# Fitting a helical minibinder to a methionine-rich surface

The binder covers a largely helical surface of the nucleoid-associated protein B0D92_03420, from Spirochaetota. Stretches near both ends of the target chain present methionines, leucines and a phenylalanine, with charged and polar side chains among them.

Target sequence: MIPEELMEKMQSLQSMMDNAQEKLKELRAEGRAGGDLVNVTINGAMETVSVKIDPIAVDPRDIQMLEELIAAAFTDAVTKMRTMLQGEFAQMAGGMGMPPLG

The starting design is a three-helix minibinder of 75 residues: SLKGNLTPAHRRIVRTLARRLYEALARKLGFTDEEAREIADEQAREVEAQEDEEGFIRAALYLHYLVQIVAAAPQ

Predicted structure:
Amino acid sequence: MIPEELMEKMQSLQSMMDNAQEKLKELRAEGRAGGDLVNVTINGAMETVSVKIDPIAVDPRDIQMLEELIAAAFTDAVTKMRTMLQGEFAQMAGGMGMPPLG
Amino acid sequence: SLKGNLTPAHRRIVRTLARRLYEALARKLGFTDEEAREIADEQAREVEAQEDEEGFIRAALYLHYLVQIVAAAPQ
């Protein structure tokens, strides 16, 4: 009985924590390089959701260009996500009466 | 990076809110006072462990979403 009650309490706590993580993962940012040649999507937990590469960007004689486009697309995605997270935090902080980010 | 770095006051406020949230949540779920304080202390330490601003902001947003979920819970 006591172990079962503790297990149920821990499961309820974990479930709420998991739901909060799912909310964070619902945020999306899309980074692009070369226009639409490389398109990367990440979530608020900084996990990669998708990578899409236009075949025109793939040239076996110049793999370095593709590598640079991929890196730039990820940099763009991270930058956009950082801006989004800052905005979400600022909105939250205002609603809670916290001092604004400086 | 972030326009205007997070101050020690911001970090203290979020840490305090994390402690209060987890303590209240644990009590709502039926944990003892001692268990609730231990859970809250551990979660506050996780917030303190976030040394860069981006990691700290994600932790704060996680707490914000957790507050919303707890407020919507039927108990």

Every structure and outcome here is computed from a prediction of the interface, and none is measured. Each candidate is made from the current lead, the best design so far, and compared with it.

## Helices 1 and 3 against the target

In this binder, H10W is predicted to reduce binding. H10, on binder helix 1, hydrogen-bonds to the backbone of target P99 and P100 and rests against L101. With tryptophan, the binder cannot be placed reliably, so its new contacts are unknown. The larger ring may fit poorly beside the target's tail. The starting design remains the current lead.

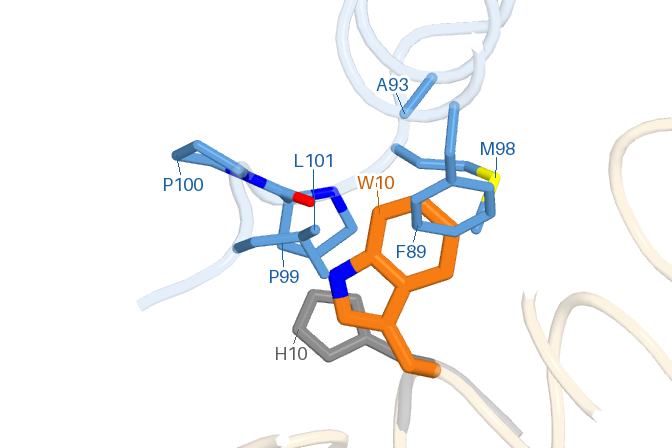
H10W is laid onto the earlier design's pose, with the old side chain gray, the new one orange and target residues, including P99, P100 and L101, blue. The close-ups each come from a single predicted structure, whose polar contacts are dashed; only those that persist from model to model count as bonds in the text.

Engineered into the current lead, Y65W loosens predicted binding. Y65, on binder helix 3, lies against target A20, K23 and L24, where a flat ring can cover nonpolar atoms, including the stem of the lysine. The variant yields no trustworthy arrangement and is dropped. Aromatic character alone seems insufficient, so size or shape probably matters too.

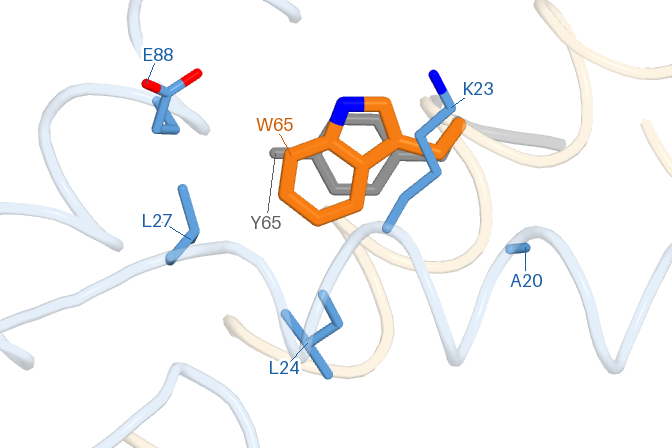
Y65W is shown with target A20, K23, L24, L27 and E88.

Judged against the current lead, the R58M variant's modelled hold on the target is looser. R58, also on binder helix 3, touches target L85. Methionine might seem a natural partner for leucine, yet the complex becomes uncertain. That contact does not explain the loss, and the arginine stays.

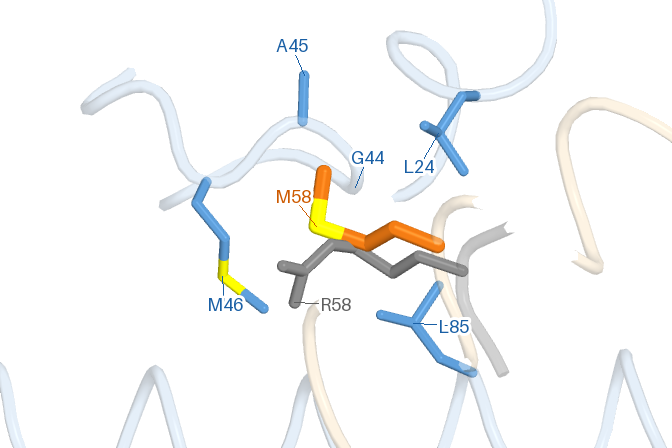
R58M is shown with target residues including L24, M46 and L85.

Introducing H10Q+Y22A is expected to lower binding. Both mutations fall on binder helix 1: glutamine replaces the histidine bonded to the target's tail, and alanine removes a ring that meets target M17. No dependable placement emerges, and the loss cannot be assigned to either mutation. Neither is kept.

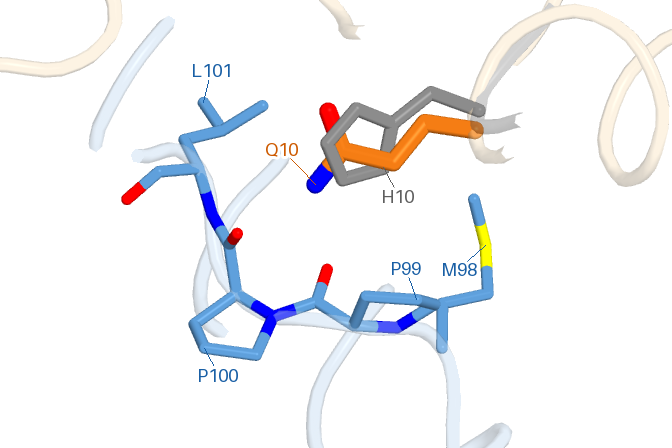
H10Q is laid onto the earlier design's pose beside target M98, P99, P100 and L101.

Following E54D, the binder is predicted to bind more strongly. E54, on binder helix 3, touches target M46 and forms a salt bridge with R82. Aspartate, shorter by a methylene group, gives up M46 but keeps the bridge and settles against R82 itself. Elsewhere, binder F31 gains contact with target L6. The shorter acid may allow a snugger charge pair. This candidate becomes the current lead.

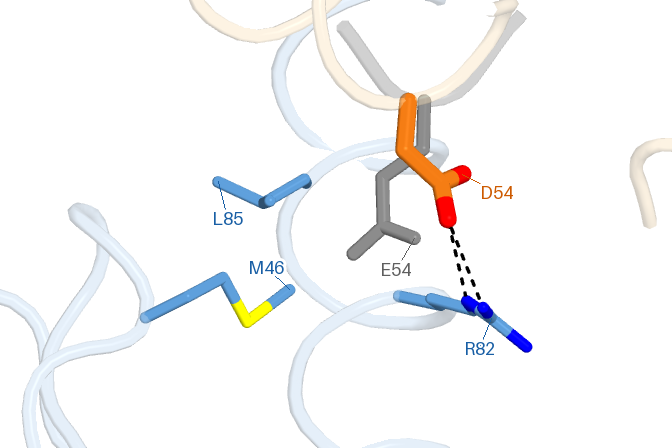
E54D is shown with target M46, R82 and L85.

## The binder's loops and nonpolar face

For V14M+G30Y, the direction of predicted binding is sharply downward. V14, on binder helix 1, only grazes target F89 and M98, while the backbone of binder G30, in a loop, hydrogen-bonds to target K9. Glycine permits backbone angles that tyrosine resists, so loop strain is a plausible cause. However, the variant has no reliable placement, and V14M may contribute. The pair is discarded.

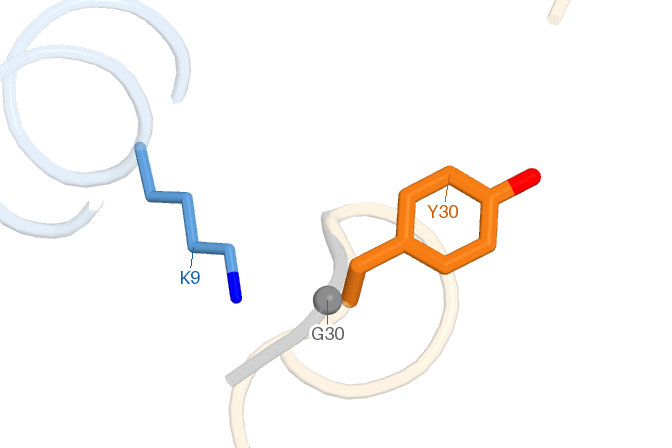
G30Y is shown with target K9.

In this binder, L61R+Y65R greatly reduces computed binding. On binder helix 3, L61 nestles against target L85, E88 and F89, and Y65 covers target A20, K23 and L24. An arginine could in principle pair with E88, but no convincing complex results. Burying positive charges on this mostly nonpolar surface probably costs too much, and the current lead stands.

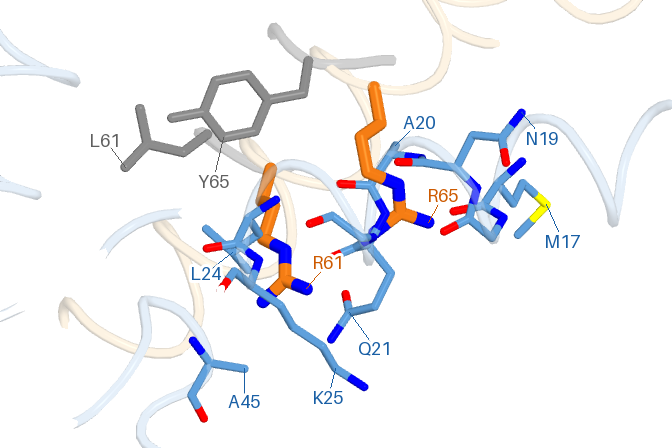
L61R+Y65R is laid onto the earlier design's pose, with target residues including M17, A20, Q21 and L24.

Engineered into the current lead, L6K is predicted to loosen binding. Binder L6, in the loop before helix 1, merely brushes target L101, and the lysine variant's position on the target is unresolved. So faint a contact hardly accounts for the result. The leucine is retained.

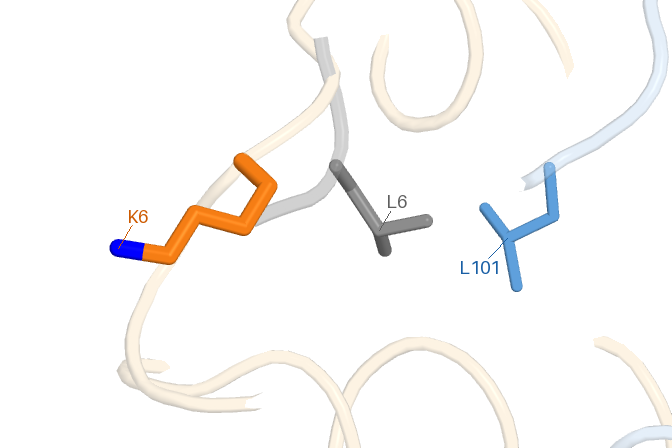
L6K is laid onto the earlier design's pose near target L101.

Judged against the current lead, the L17I+I57N variant's predicted hold is far looser. L17, on binder helix 1, meets target M96, and I57, on helix 3, meets target L85 and F89. Isoleucine branches closer to the backbone than leucine, while asparagine brings a polar amide to a greasy patch. Either could hurt, and the modelled complex is too uncertain to show how. Both are dropped.

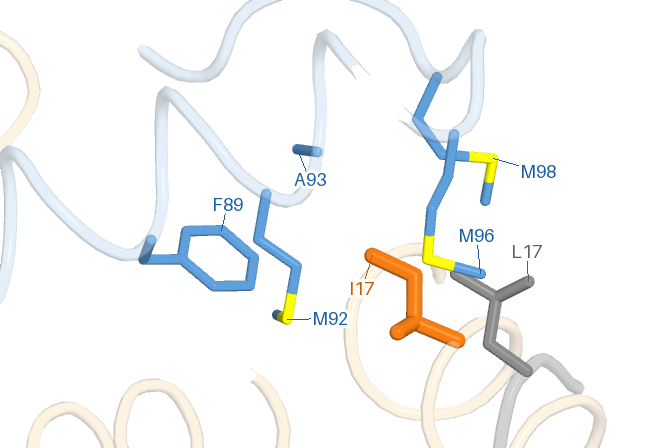
L17I is shown with target F89, M92, A93, M96 and M98.

Introducing V14E+T32I is expected to lower binding substantially. Binder V14 lies at the edge of target F89 and M98, whereas the loop residue T32 has no lasting contact with the target. The variant cannot be positioned with confidence and is set aside. A carboxylate near those nonpolar groups is a reasonable suspect, although position 14 is never changed alone.

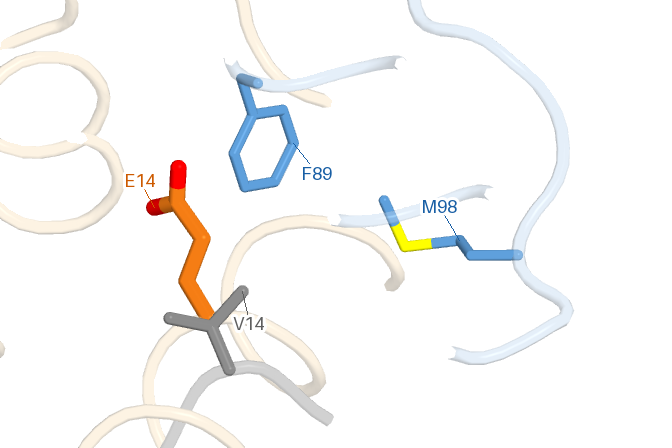
V14E is shown with target F89 and M98.

Following L2T+Y22R, the binder is predicted to bind much more strongly. In the current lead, L2 in the opening loop touches target L101, and Y22 on helix 1 touches target M17. Neither replacement keeps a steady contact. Instead, binder R12 gains target M98, and binder I13 gains F89 and M96. Binder H10 loses its hydrogen bonds to target P99 and P100, and binder L29 leaves target S12.

Helix 1 appears to resettle, trading hydrogen bonds for nonpolar contact. The benefit may therefore be indirect, and neither mutation can be credited alone. Both join E54D in the current lead.

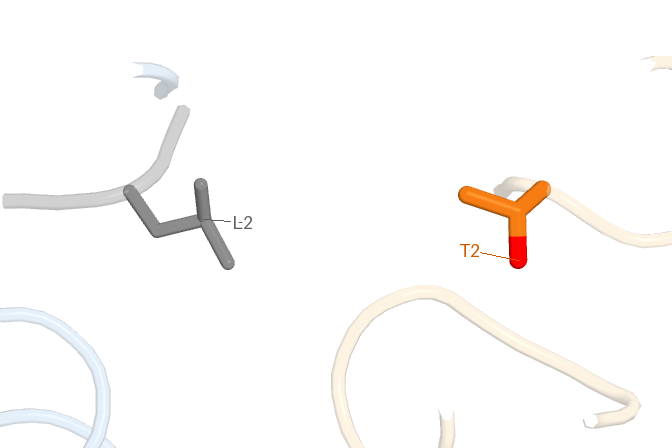
L2T is shown with the old binder laid onto the new pose and no target residue close enough to draw.

## Along helix 3, between the target's helices

For R20M+Y62W, predicted binding moves in no clear direction. On binder helix 1, R20 skims target M96, and its replacement finds no steady partner. On helix 3, W62 keeps the tyrosine's contacts with target M17, A20 and Q21 and adds a hydrogen bond to the M17 backbone. Meanwhile, binder I13, L66 and A73 lose touch with target M96, A20 and M16, respectively. Gains and losses may cancel, and the pair is not adopted.

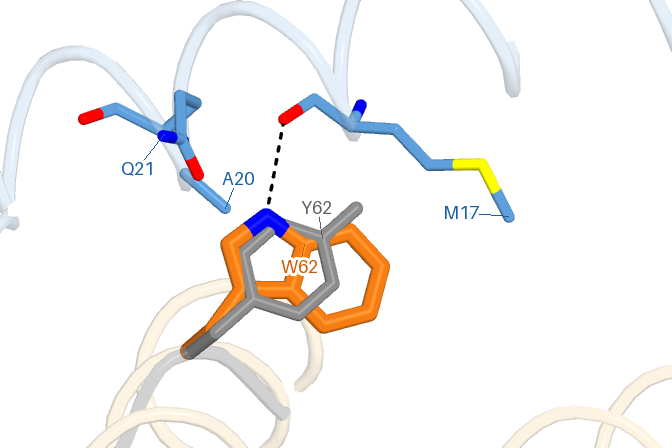
Y62W is shown with target M17, A20 and Q21.

In this binder, L61F is predicted to reduce binding sharply. Binder L61 now sits among target L85, E88, F89 and M92. Phenylalanine keeps L85 and E88 but meets target L24 and L27 in place of F89 and M92, and binder F31 loses target L13. Both side chains are hydrophobic, so shape is the likely issue: the rigid ring seems unable to sit where the branched leucine does. Leucine stays.

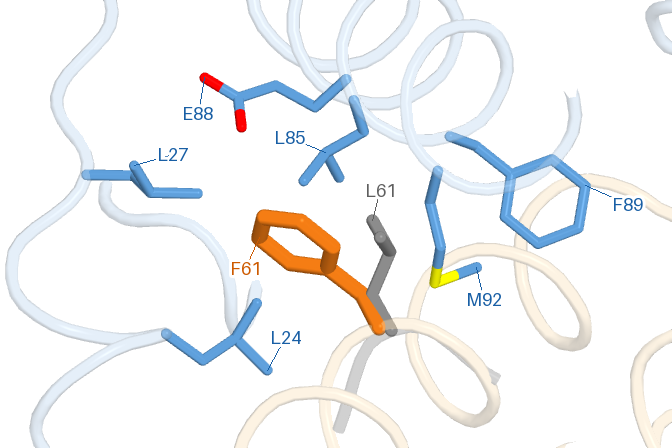
L61F is shown with target L24, L27, L85, E88, F89 and M92.

Engineered into the current lead, H10Q+Y62L roughly preserves modelled binding. Binder position 10 gives up target L101. L62 keeps target A20 and Q21 and exchanges M17 for L24, while binder L66 and A73 lose target A20 and M16, respectively. H10 has already lost its hydrogen bonds to the tail, which may make it easier to replace here than in H10Q+Y22A, though the accompanying mutation also differs. The current lead is unchanged.

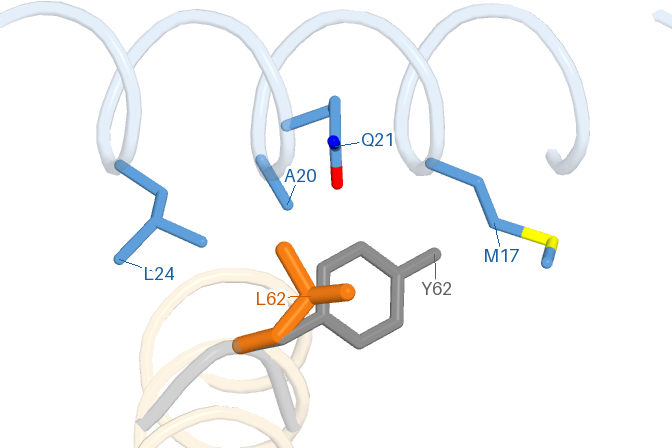
Y62L is shown with target M17, A20, Q21 and L24.

Judged against the current lead, the H64W variant's predicted hold is neither clearly firmer nor looser. H64, on binder helix 3, touches target M92, and tryptophan reaches M96 as well. Binder R20 also gains M96 and binder F56 gains target L101, but binder I13 loses M96. The larger ring may mostly redistribute contact around a methionine that is already covered. It is not carried forward.

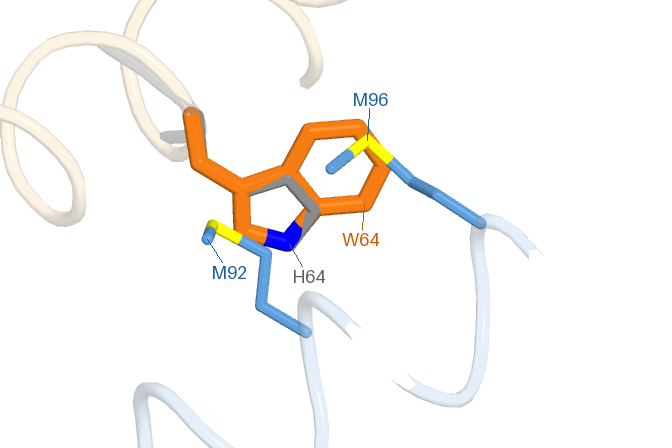
H64W is shown with target M92 and M96.

Introducing I57M is expected to leave binding essentially intact. Binder I57 lies against target L85 and F89, and methionine keeps F89 while exchanging L85 for Q86. A flexible nonpolar chain seems an adequate substitute, but it brings no clear gain and isoleucine remains.

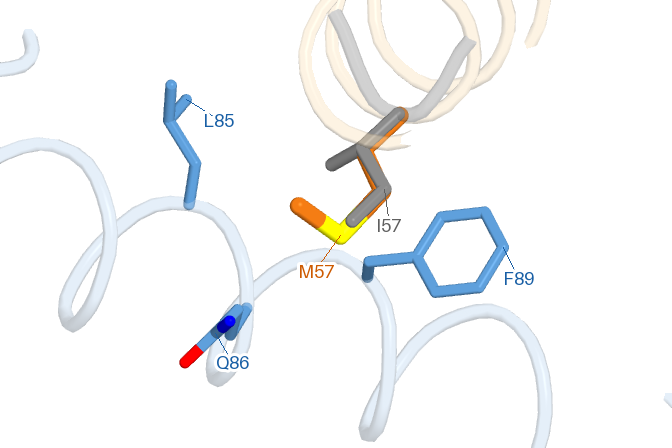
I57M is shown with target L85, Q86 and F89.

## The whole interface

The best design overall carries L2T+Y22R+E54D. Its interface is modelled with confidence, and its predicted binding is far stronger than that of the starting design.

Final sequence: STKGNLTPAHRRIVRTLARRLREALARKLGFTDEEAREIADEQAREVEAQEDEDGFIRAALYLHYLVQIVAAAPQ

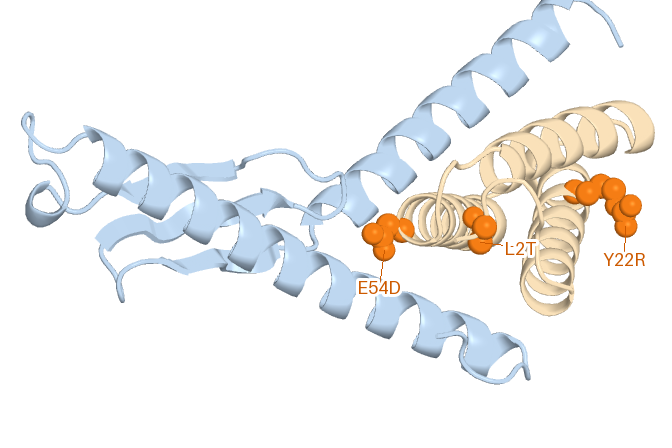
The final complex is shown with the target pale blue, the binder pale orange and the side chains of L2T, Y22R and E54D as orange spheres.

The predictions favor a closely fitted, largely nonpolar face. On binder helix 3, I57 and L61 cover target L85 and F89, while Y62, Y65, L66 and I69 cover the target helix from M16 to L24. On helix 1, I13 and L17 engage the methionines around target M96, and binder F31 reaches the patch around target M10 and L13.

Among the side chains tried, the preferred ones are leucine at binder position 61, tyrosine at 65, arginine at 58 and a short acid at 54, paired with target R82. Threonine at 2 and arginine at 22 are favored together, despite making no steady contact. There is more freedom at 57, which accepts methionine, at 64, which accepts tryptophan, and at 62, where tryptophan and leucine are each tolerated alongside another mutation.

The predictions disfavor bulkier rings at binder positions 10, 61 and 65, and lysine at 6. With less certainty, because the evidence comes from paired mutations, they also argue for keeping the loop glycine at 30 and for keeping charged or polar groups out of positions 14, 57 and 61, which face the target's nonpolar surface.